Scientist: The target is a chalcone isomerase domain-containing protein from Gammaproteobacteria, with this sequence: MKPLSNSLGLLLLLCLLAGHGHARINPLHDYPTLQAVGSGELTWLGFKVYQATLYAPLGEYGPDQLHALEIVYRMTISREQLAKTSLKEIEKIQGRRFADRTAILDRFKAVFPDVSDGDAILGVHLPGEGARFYTRSEYLGPIDDPELAAAFFDIWLSPATTKPVLRRGLLGEAE

The starting minibinder is: MTKEEKYEKVMIAYREFFEEDNPELEEFIREYLDAGGNLSSSELSRRLQEIIQDDGASFALFKQIAFKILGVPLSDN

A model of the two together, with the target as the first chain:
Amino acid sequence: MKPLSNSLGLLLLLCLLAGHGHARINPLHDYPTLQAVGSGELTWLGFKVYQATLYAPLGEYGPDQLHALEIVYRMTISREQLAKTSLKEIEKIQGRRFADRTAILDRFKAVFPDVSDGDAILGVHLPGEGARFYTRSEYLGPIDDPELAAAFFDIWLSPATTKPVLRRGLLGEAE
Amino acid sequence: MTKEEKYEKVMIAYREFFEEDNPELEEFIREYLDAGGNLSSSELSRRLQEIIQDDGASFALFKQIAFKILGVPLSDN
């Protein structure tokens, strides 16, 4: 007689149903203290480029604390162009040109996907350590260089950003 | 948008992505708009690629924005 076999089969079935009954894990579930601080939309030449949301612990942003940016694109942009644009913005904010541009572009291309309308990227900044990047369903990888990671988030969050209206919206200051 | 507004926005986009002036492109865009936009998406794309002499990521993004400004679909379908 196989009463243990029946009990084990029921347990395995319940595990499968529980797994199938859940929505895909949102990467924000791995960071349960992150709450929305604010949001903004980038428009350019009259067209929507993306929508962005800043997340921070208990919704309270500090530049030296964990925070995340979610960007939902409204355009098709290749990983190469995402990398090029990111480096250009970093150089504008820092007022300098990097000598090792190819190496920096390669680091960004290693973690950035190609995006289309409706695609999202979540960047999680761990100040002093680096950054982690996600789509809605996939871990994309890290930037382990803490200075490069900080420079990347400065694109949106530095007082010297080229998009000050967007920065104010992200910080919850554009009422 | 007026023809002049479309022209200005296309050239702003070009200068952003390529960081240069392009008199041949200026002349082409004015002529295209004056003719009432009578090129197919494929022919417009080919003419832009020939004038700009770039088929990389900067050109692809410029084309996407320029076609939105000009009211042209990205493909002929």

Colleague: All structures and binding effects here are computed estimates, untested by experiment.

Scientist: Do the binder substitutions S58D and K68M together strengthen binding?

Colleague: Yes, predicted binding strengthens, and this variant becomes the incumbent, the design that the next substitutions build on. Both sit in helix 4. Where S58 only grazes target Q81, D58 hydrogen-bonds to it and forms a salt bridge with target K84. M68 rests against target F47 as the lysine did, but without a charge. Binder E16 loses a backbone hydrogen bond to target K88. Either substitution could account for the gain.

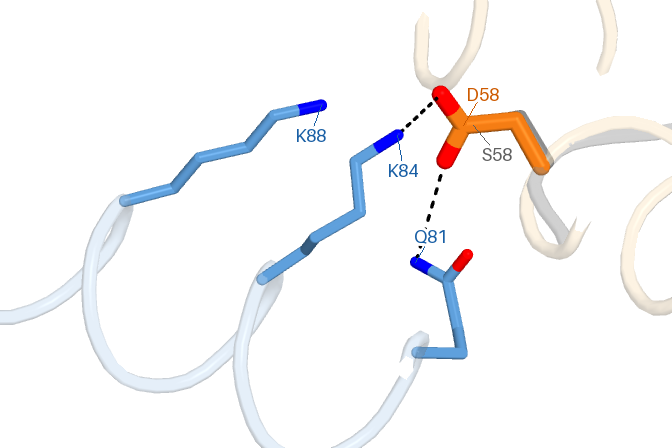
S58D near target Q81, K84 and K88, with the old side chain gray, the new one orange and target residues blue. The close-ups each come from a single predicted structure, whose polar contacts are dashed; some don't hold up in repeat predictions, and the text doesn't count them.

Scientist: True or false: L61R with I65V would boost affinity.

Colleague: False; predicted affinity falls steeply. In the incumbent's helix 4, L61 lies against target I77 and Q81, and I65 against target W44 and M75. The variant cannot be placed reliably on the target. Adding a charge and shrinking a side chain may spoil this hydrophobic patch, but their effects can't be separated.

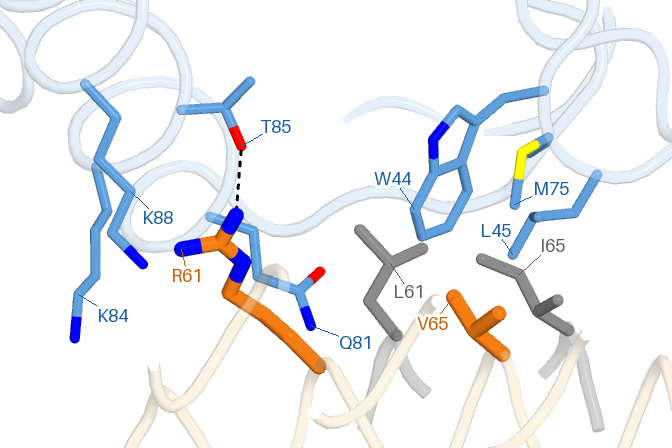
L61R and I65V with target residues including W44, M75 and Q81.

Scientist: Tell me if M68I compromises binding.

Colleague: Yes, modeled binding is compromised, although binder E16 regains its backbone hydrogen bond to target K88. Both side chains touch target F47, so the contacts don't explain the drop. Flexible methionine may fit the ring better than branched isoleucine.

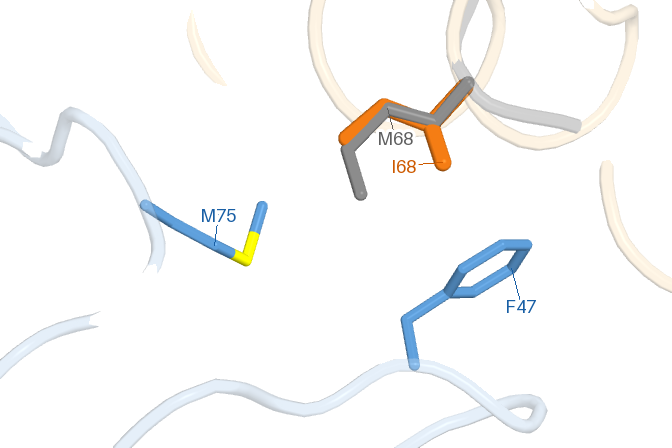
M68I beside target F47 and M75.

Scientist: Does I65M strengthen binding?

Colleague: Yes, it is predicted to, and M65 joins the incumbent. Methionine keeps isoleucine's contacts with target W44 and M75 and also reaches target L45, suggesting that a longer, unbranched chain fills this nonpolar surface better. Binder E16 also gains a backbone hydrogen bond and a salt bridge with target K88.

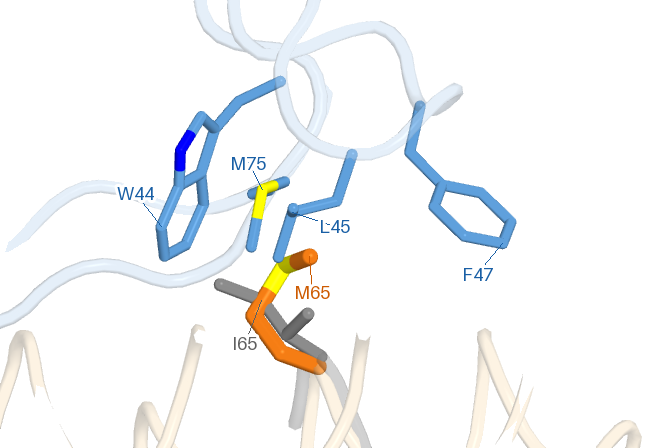
I65M among target W44, L45, F47 and M75.

Scientist: True or false: F17L, in helix 1, would boost affinity.

Colleague: True, computed affinity goes up, and L17 is carried forward. Phenylalanine touches target W44 and Q81, leucine only W44. Binder A13 and L61 now meet that tryptophan too, and binder E16 hydrogen-bonds to it, giving up its packing there and its links to target K88. The smaller side chain seems to let its neighbors settle around the ring.

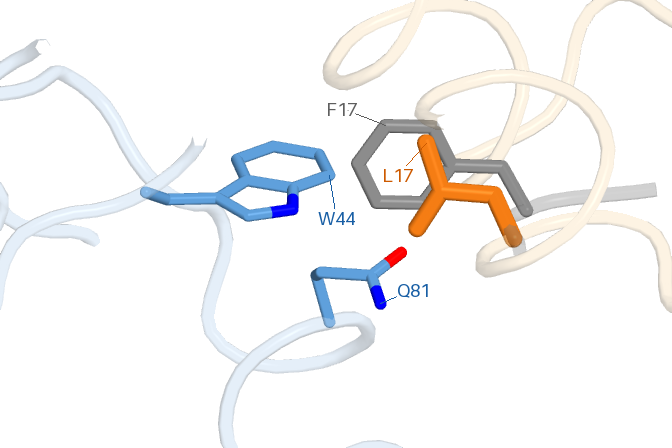
F17L beside target W44 and Q81.

Scientist: Tell me if A13L compromises binding.

Colleague: Yes, predicted binding is badly compromised. In helix 1, alanine touches target W44, and leucine adds target L45. But binder L17 and L61 lose W44, and binder E16 trades its hydrogen bond to the ring for packing and links to target K88. The extra bulk probably disrupts the close fit around the tryptophan.

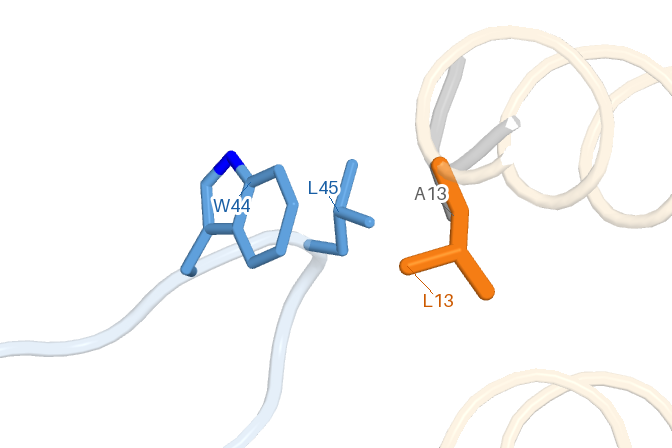
A13L next to target W44 and L45.

Scientist: Does I69L strengthen binding?

Colleague: No, modeled binding stays about the same, so the incumbent keeps I69. Either side chain in this helix 4 position leans on target F47, which seems to accept both shapes. Binder K9 loses a hydrogen bond to the backbone of target L45, with no evident net cost.

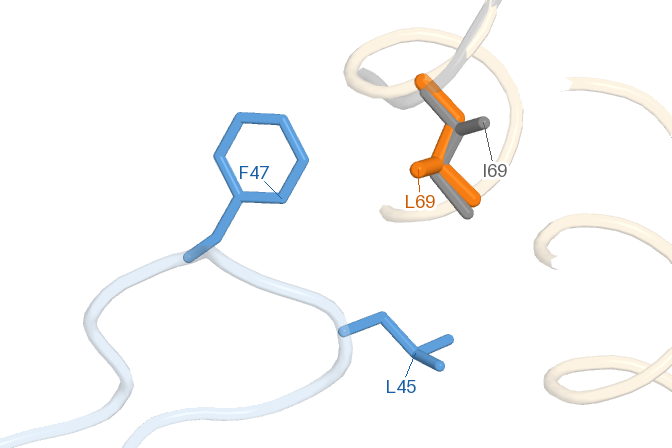
I69L near target L45 and F47.

Scientist: True or false: A13V with M68V would boost affinity.

Colleague: False; expected affinity drops sharply. V13 still touches target W44 and V68 target F47, but binder L17 loses W44, and the hydrogen bonds from binder E16 to W44 and binder K9 to target L45 disappear. Crowding at 13 and branching at 68 would both fit the earlier variants, though neither is isolated here.

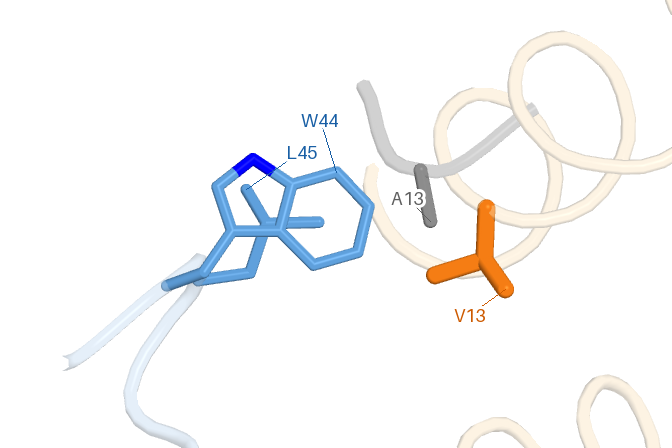
A13V next to target W44 and L45.

Scientist: Tell me if E16I compromises binding.

Colleague: Yes, severely, in the prediction. Isoleucine replaces this helix 1 glutamate's hydrogen bond to target W44 with nonpolar contact, and binder A13 loses touch with the ring. Tryptophan is largely hydrophobic, but its ring NH can donate a hydrogen bond, so an acceptor here is plausibly worth more than added hydrocarbon.

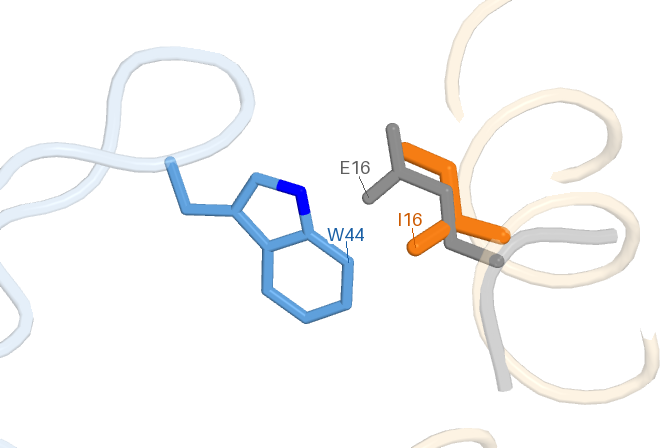
E16I beside target W44.

Scientist: Does A57P strengthen binding?

Colleague: No, predicted binding is about level, and A57 stays. Contact at this helix 4 position shifts from target Q81 to target E80. Proline often disrupts helices, but here one compact side chain apparently stands in for another.

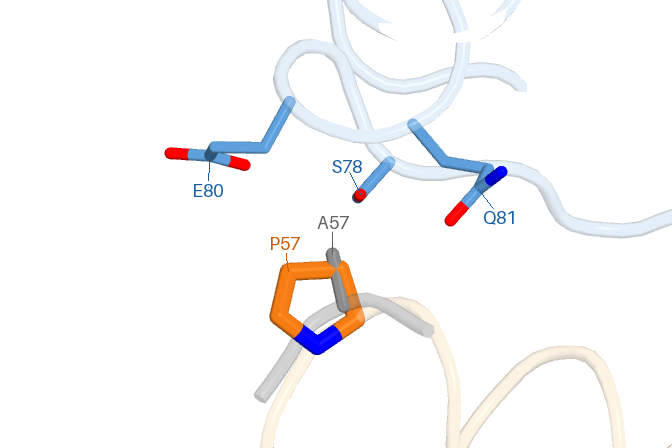
A57P near target S78, E80 and Q81.

Scientist: True or false: L17A would boost affinity.

Colleague: False; computed affinity goes far down. Leucine sits against target W44, while alanine only brushes target K84. Binder E16 loses its hydrogen bond to W44, binder L61 comes off the ring, and binder M65 loses target L45. Since phenylalanine also does worse than leucine, position 17 appears to favor an intermediate size.

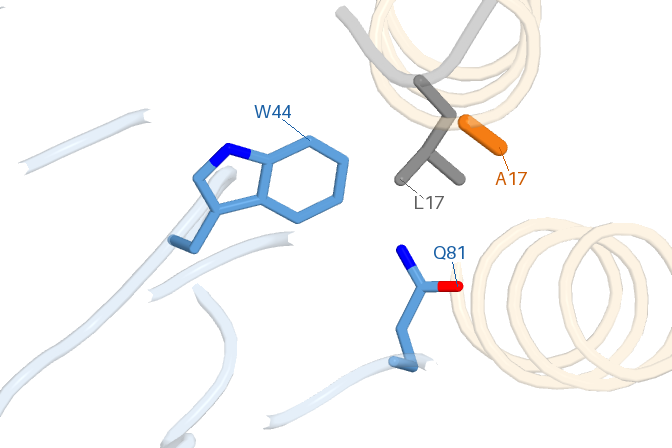
L17A beside target W44 and Q81.

Scientist: Tell me if M65K compromises binding.

Colleague: Yes, predicted binding suffers greatly. In the incumbent, M65 spans target W44, L45, F47 and M75, whereas the lysine variant has no dependable bound structure. Lysine is also long and flexible, so the likely problem is burying its charge among nonpolar side chains.

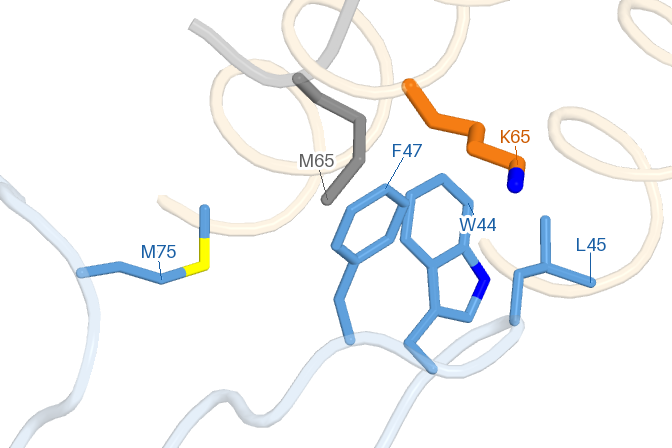
M65K among target W44, L45, F47 and M75.

Scientist: Does K9A strengthen binding?

Colleague: No, modeled binding gets much weaker. From helix 1, K9 hydrogen-bonds to the backbone of target L45, while alanine scarcely reaches L45 or target W44. Binder I12 also loses L45, and binder L17 and L61 lose W44. The I69L variant tolerates losing the same hydrogen bond, so the wider loss of packing may matter more.

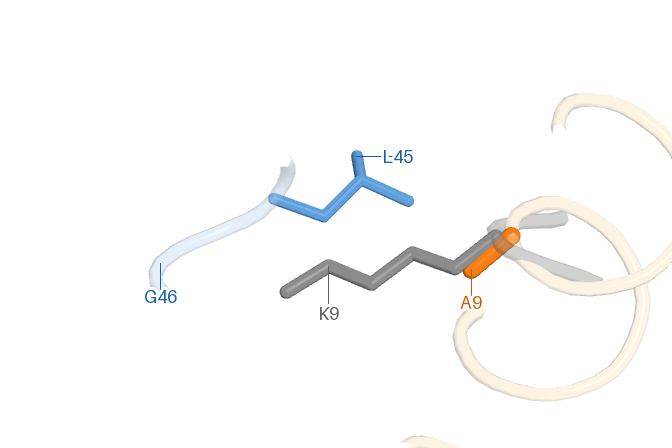
K9A near target L45 and G46.

Scientist: True or false: Q64D would boost affinity.

Colleague: False; predicted affinity falls a long way. Q64, in helix 4, lies against target M75 and T76 and hydrogen-bonds to the T76 backbone. Aspartate makes no lasting contact, probably because it is shorter and swaps the amide, which can donate a hydrogen bond, for a negative charge.

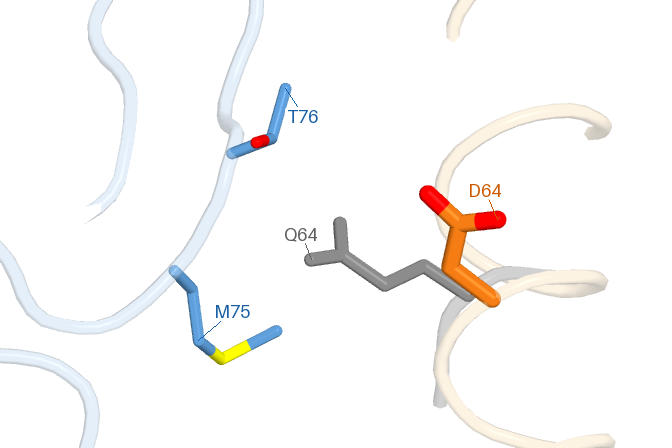
Q64D beside target M75 and T76.

Scientist: Tell me if S41A with Q64K compromises binding.

Colleague: Yes, computed binding is heavily compromised. Position 41, in helix 3, has no persistent target contact with either residue. K64 only skims target T76, losing glutamine's packing and hydrogen bond. Binder M65 loses target M75 and binder K9 its bond to target L45, though binder L17 gains a backbone hydrogen bond to target K88. Q64K is the likelier cause, but S41A can't be excluded.

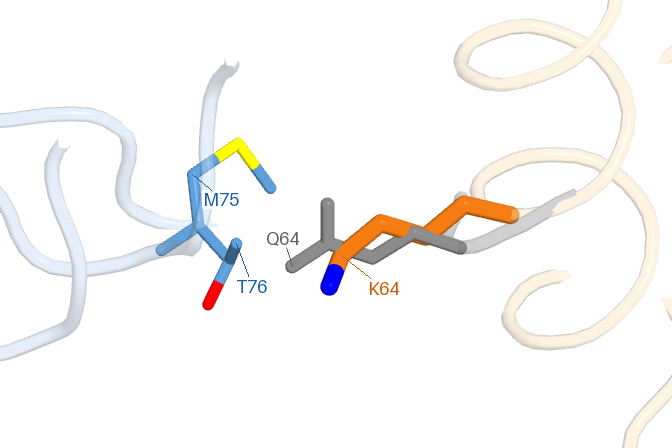
Q64K beside target M75 and T76.

Scientist: Does K9M strengthen binding?

Colleague: No, predicted binding gets weaker, though less so than with alanine. Methionine rests on target L45 but cannot donate lysine's hydrogen bond to its backbone, and a new contact between binder M68 and target M75 doesn't compensate. Both length and a polar tip seem useful at position 9.

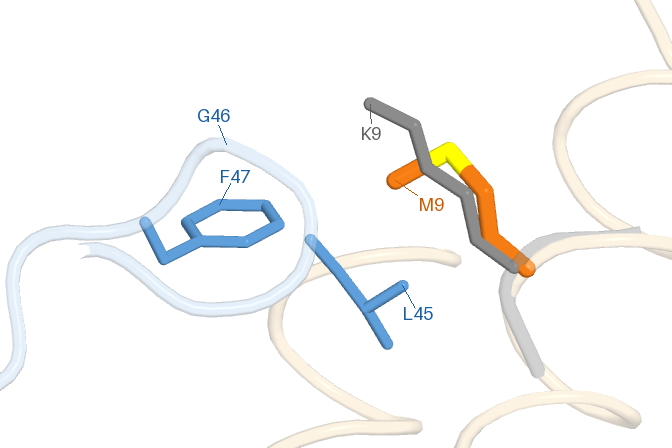
K9M near target L45, G46 and F47.

Scientist: True or false: Q64F would boost affinity.

Colleague: False; modeled affinity is far lower. Phenylalanine keeps contact with target M75 but loses target T76, hydrogen bond included. Every replacement tried at 64 loses that bond, which suggests glutamine's reach and neutral amide suit this exposed backbone.

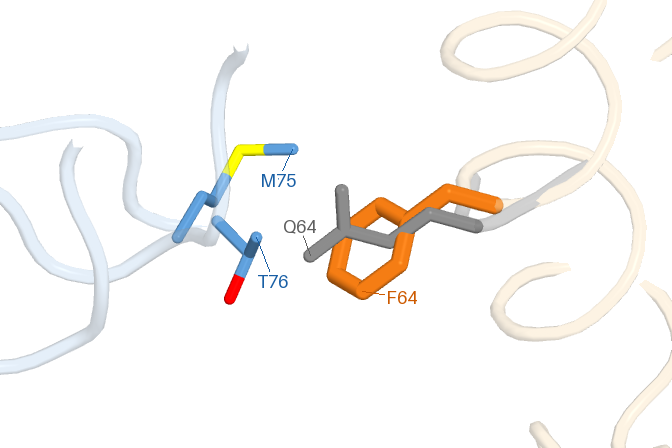
Q64F beside target M75 and T76.

Scientist: Tell me if A57K compromises binding.

Colleague: Yes, the predicted loss is large. Lysine exchanges alanine's contact with target Q81 for one with target S78 and a salt bridge to target E80. Meanwhile binder L17 and L61 leave target W44, and binder E16 touches the ring without its hydrogen bond. The new charge pair may come at the price of shifting the binder away from its fit around the tryptophan.

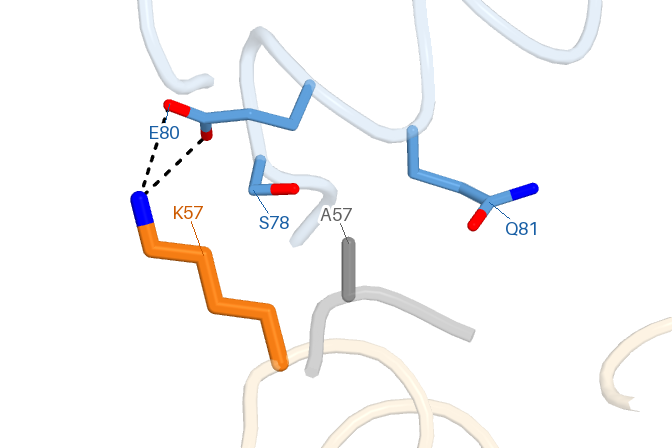
A57K near target S78, E80 and Q81.

Scientist: Which design is best overall?

Colleague: The incumbent carrying F17L, S58D, I65M and K68M. It is predicted to bind far better than the start, with a confidently modeled interface. Its sequence is: MTKEEKYEKVMIAYRELFEEDNPELEEFIREYLDAGGNLSSSELSRRLQEIIQDDGADFALFKQMAFMILGVPLSDN

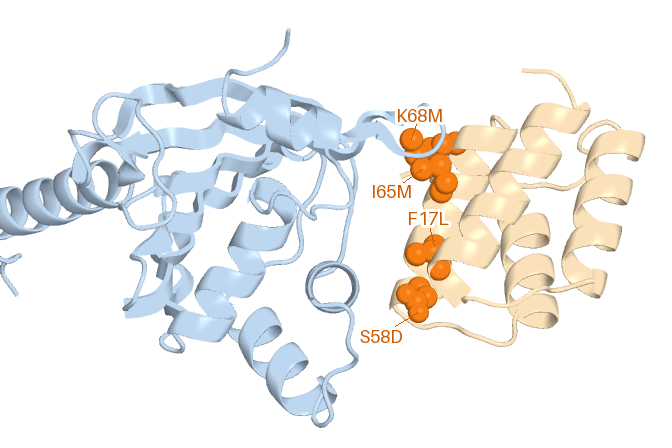
The whole final complex, with the target pale blue, the binder pale orange and side chains that differ from the start as orange spheres.

Scientist: What does this target want from a binder?

Colleague: The predictions favor a close hydrophobic fit over target W44, L45, F47 and M75, supplied by binder helices 1 and 4. A flexible methionine at binder position 65 reaches all four. Around target W44, the binder does best with a small A13, a medium-sized L17, and E16 as a hydrogen-bond partner, with L61 alongside. Binder I12 covers target L45, while binder M68 and I69 cover target F47, and leucine serves about as well at 69.

Among polar contacts, they favor binder K9 and Q64 bonding to the target backbone at L45 and T76, respectively. Binder D58 and E19 pair with target K84 and K88, although neither is varied alone. Binder position 57 accepts compact alanine or proline.

They disfavor charge at binder position 65, bulk at 13, too large or small a residue at 17, isoleucine at 68, lysine at 57, and the replacements tried at 9, 16 and 64. In these models, a new contact, even a salt bridge, doesn't make up for loosening the fit around target W44.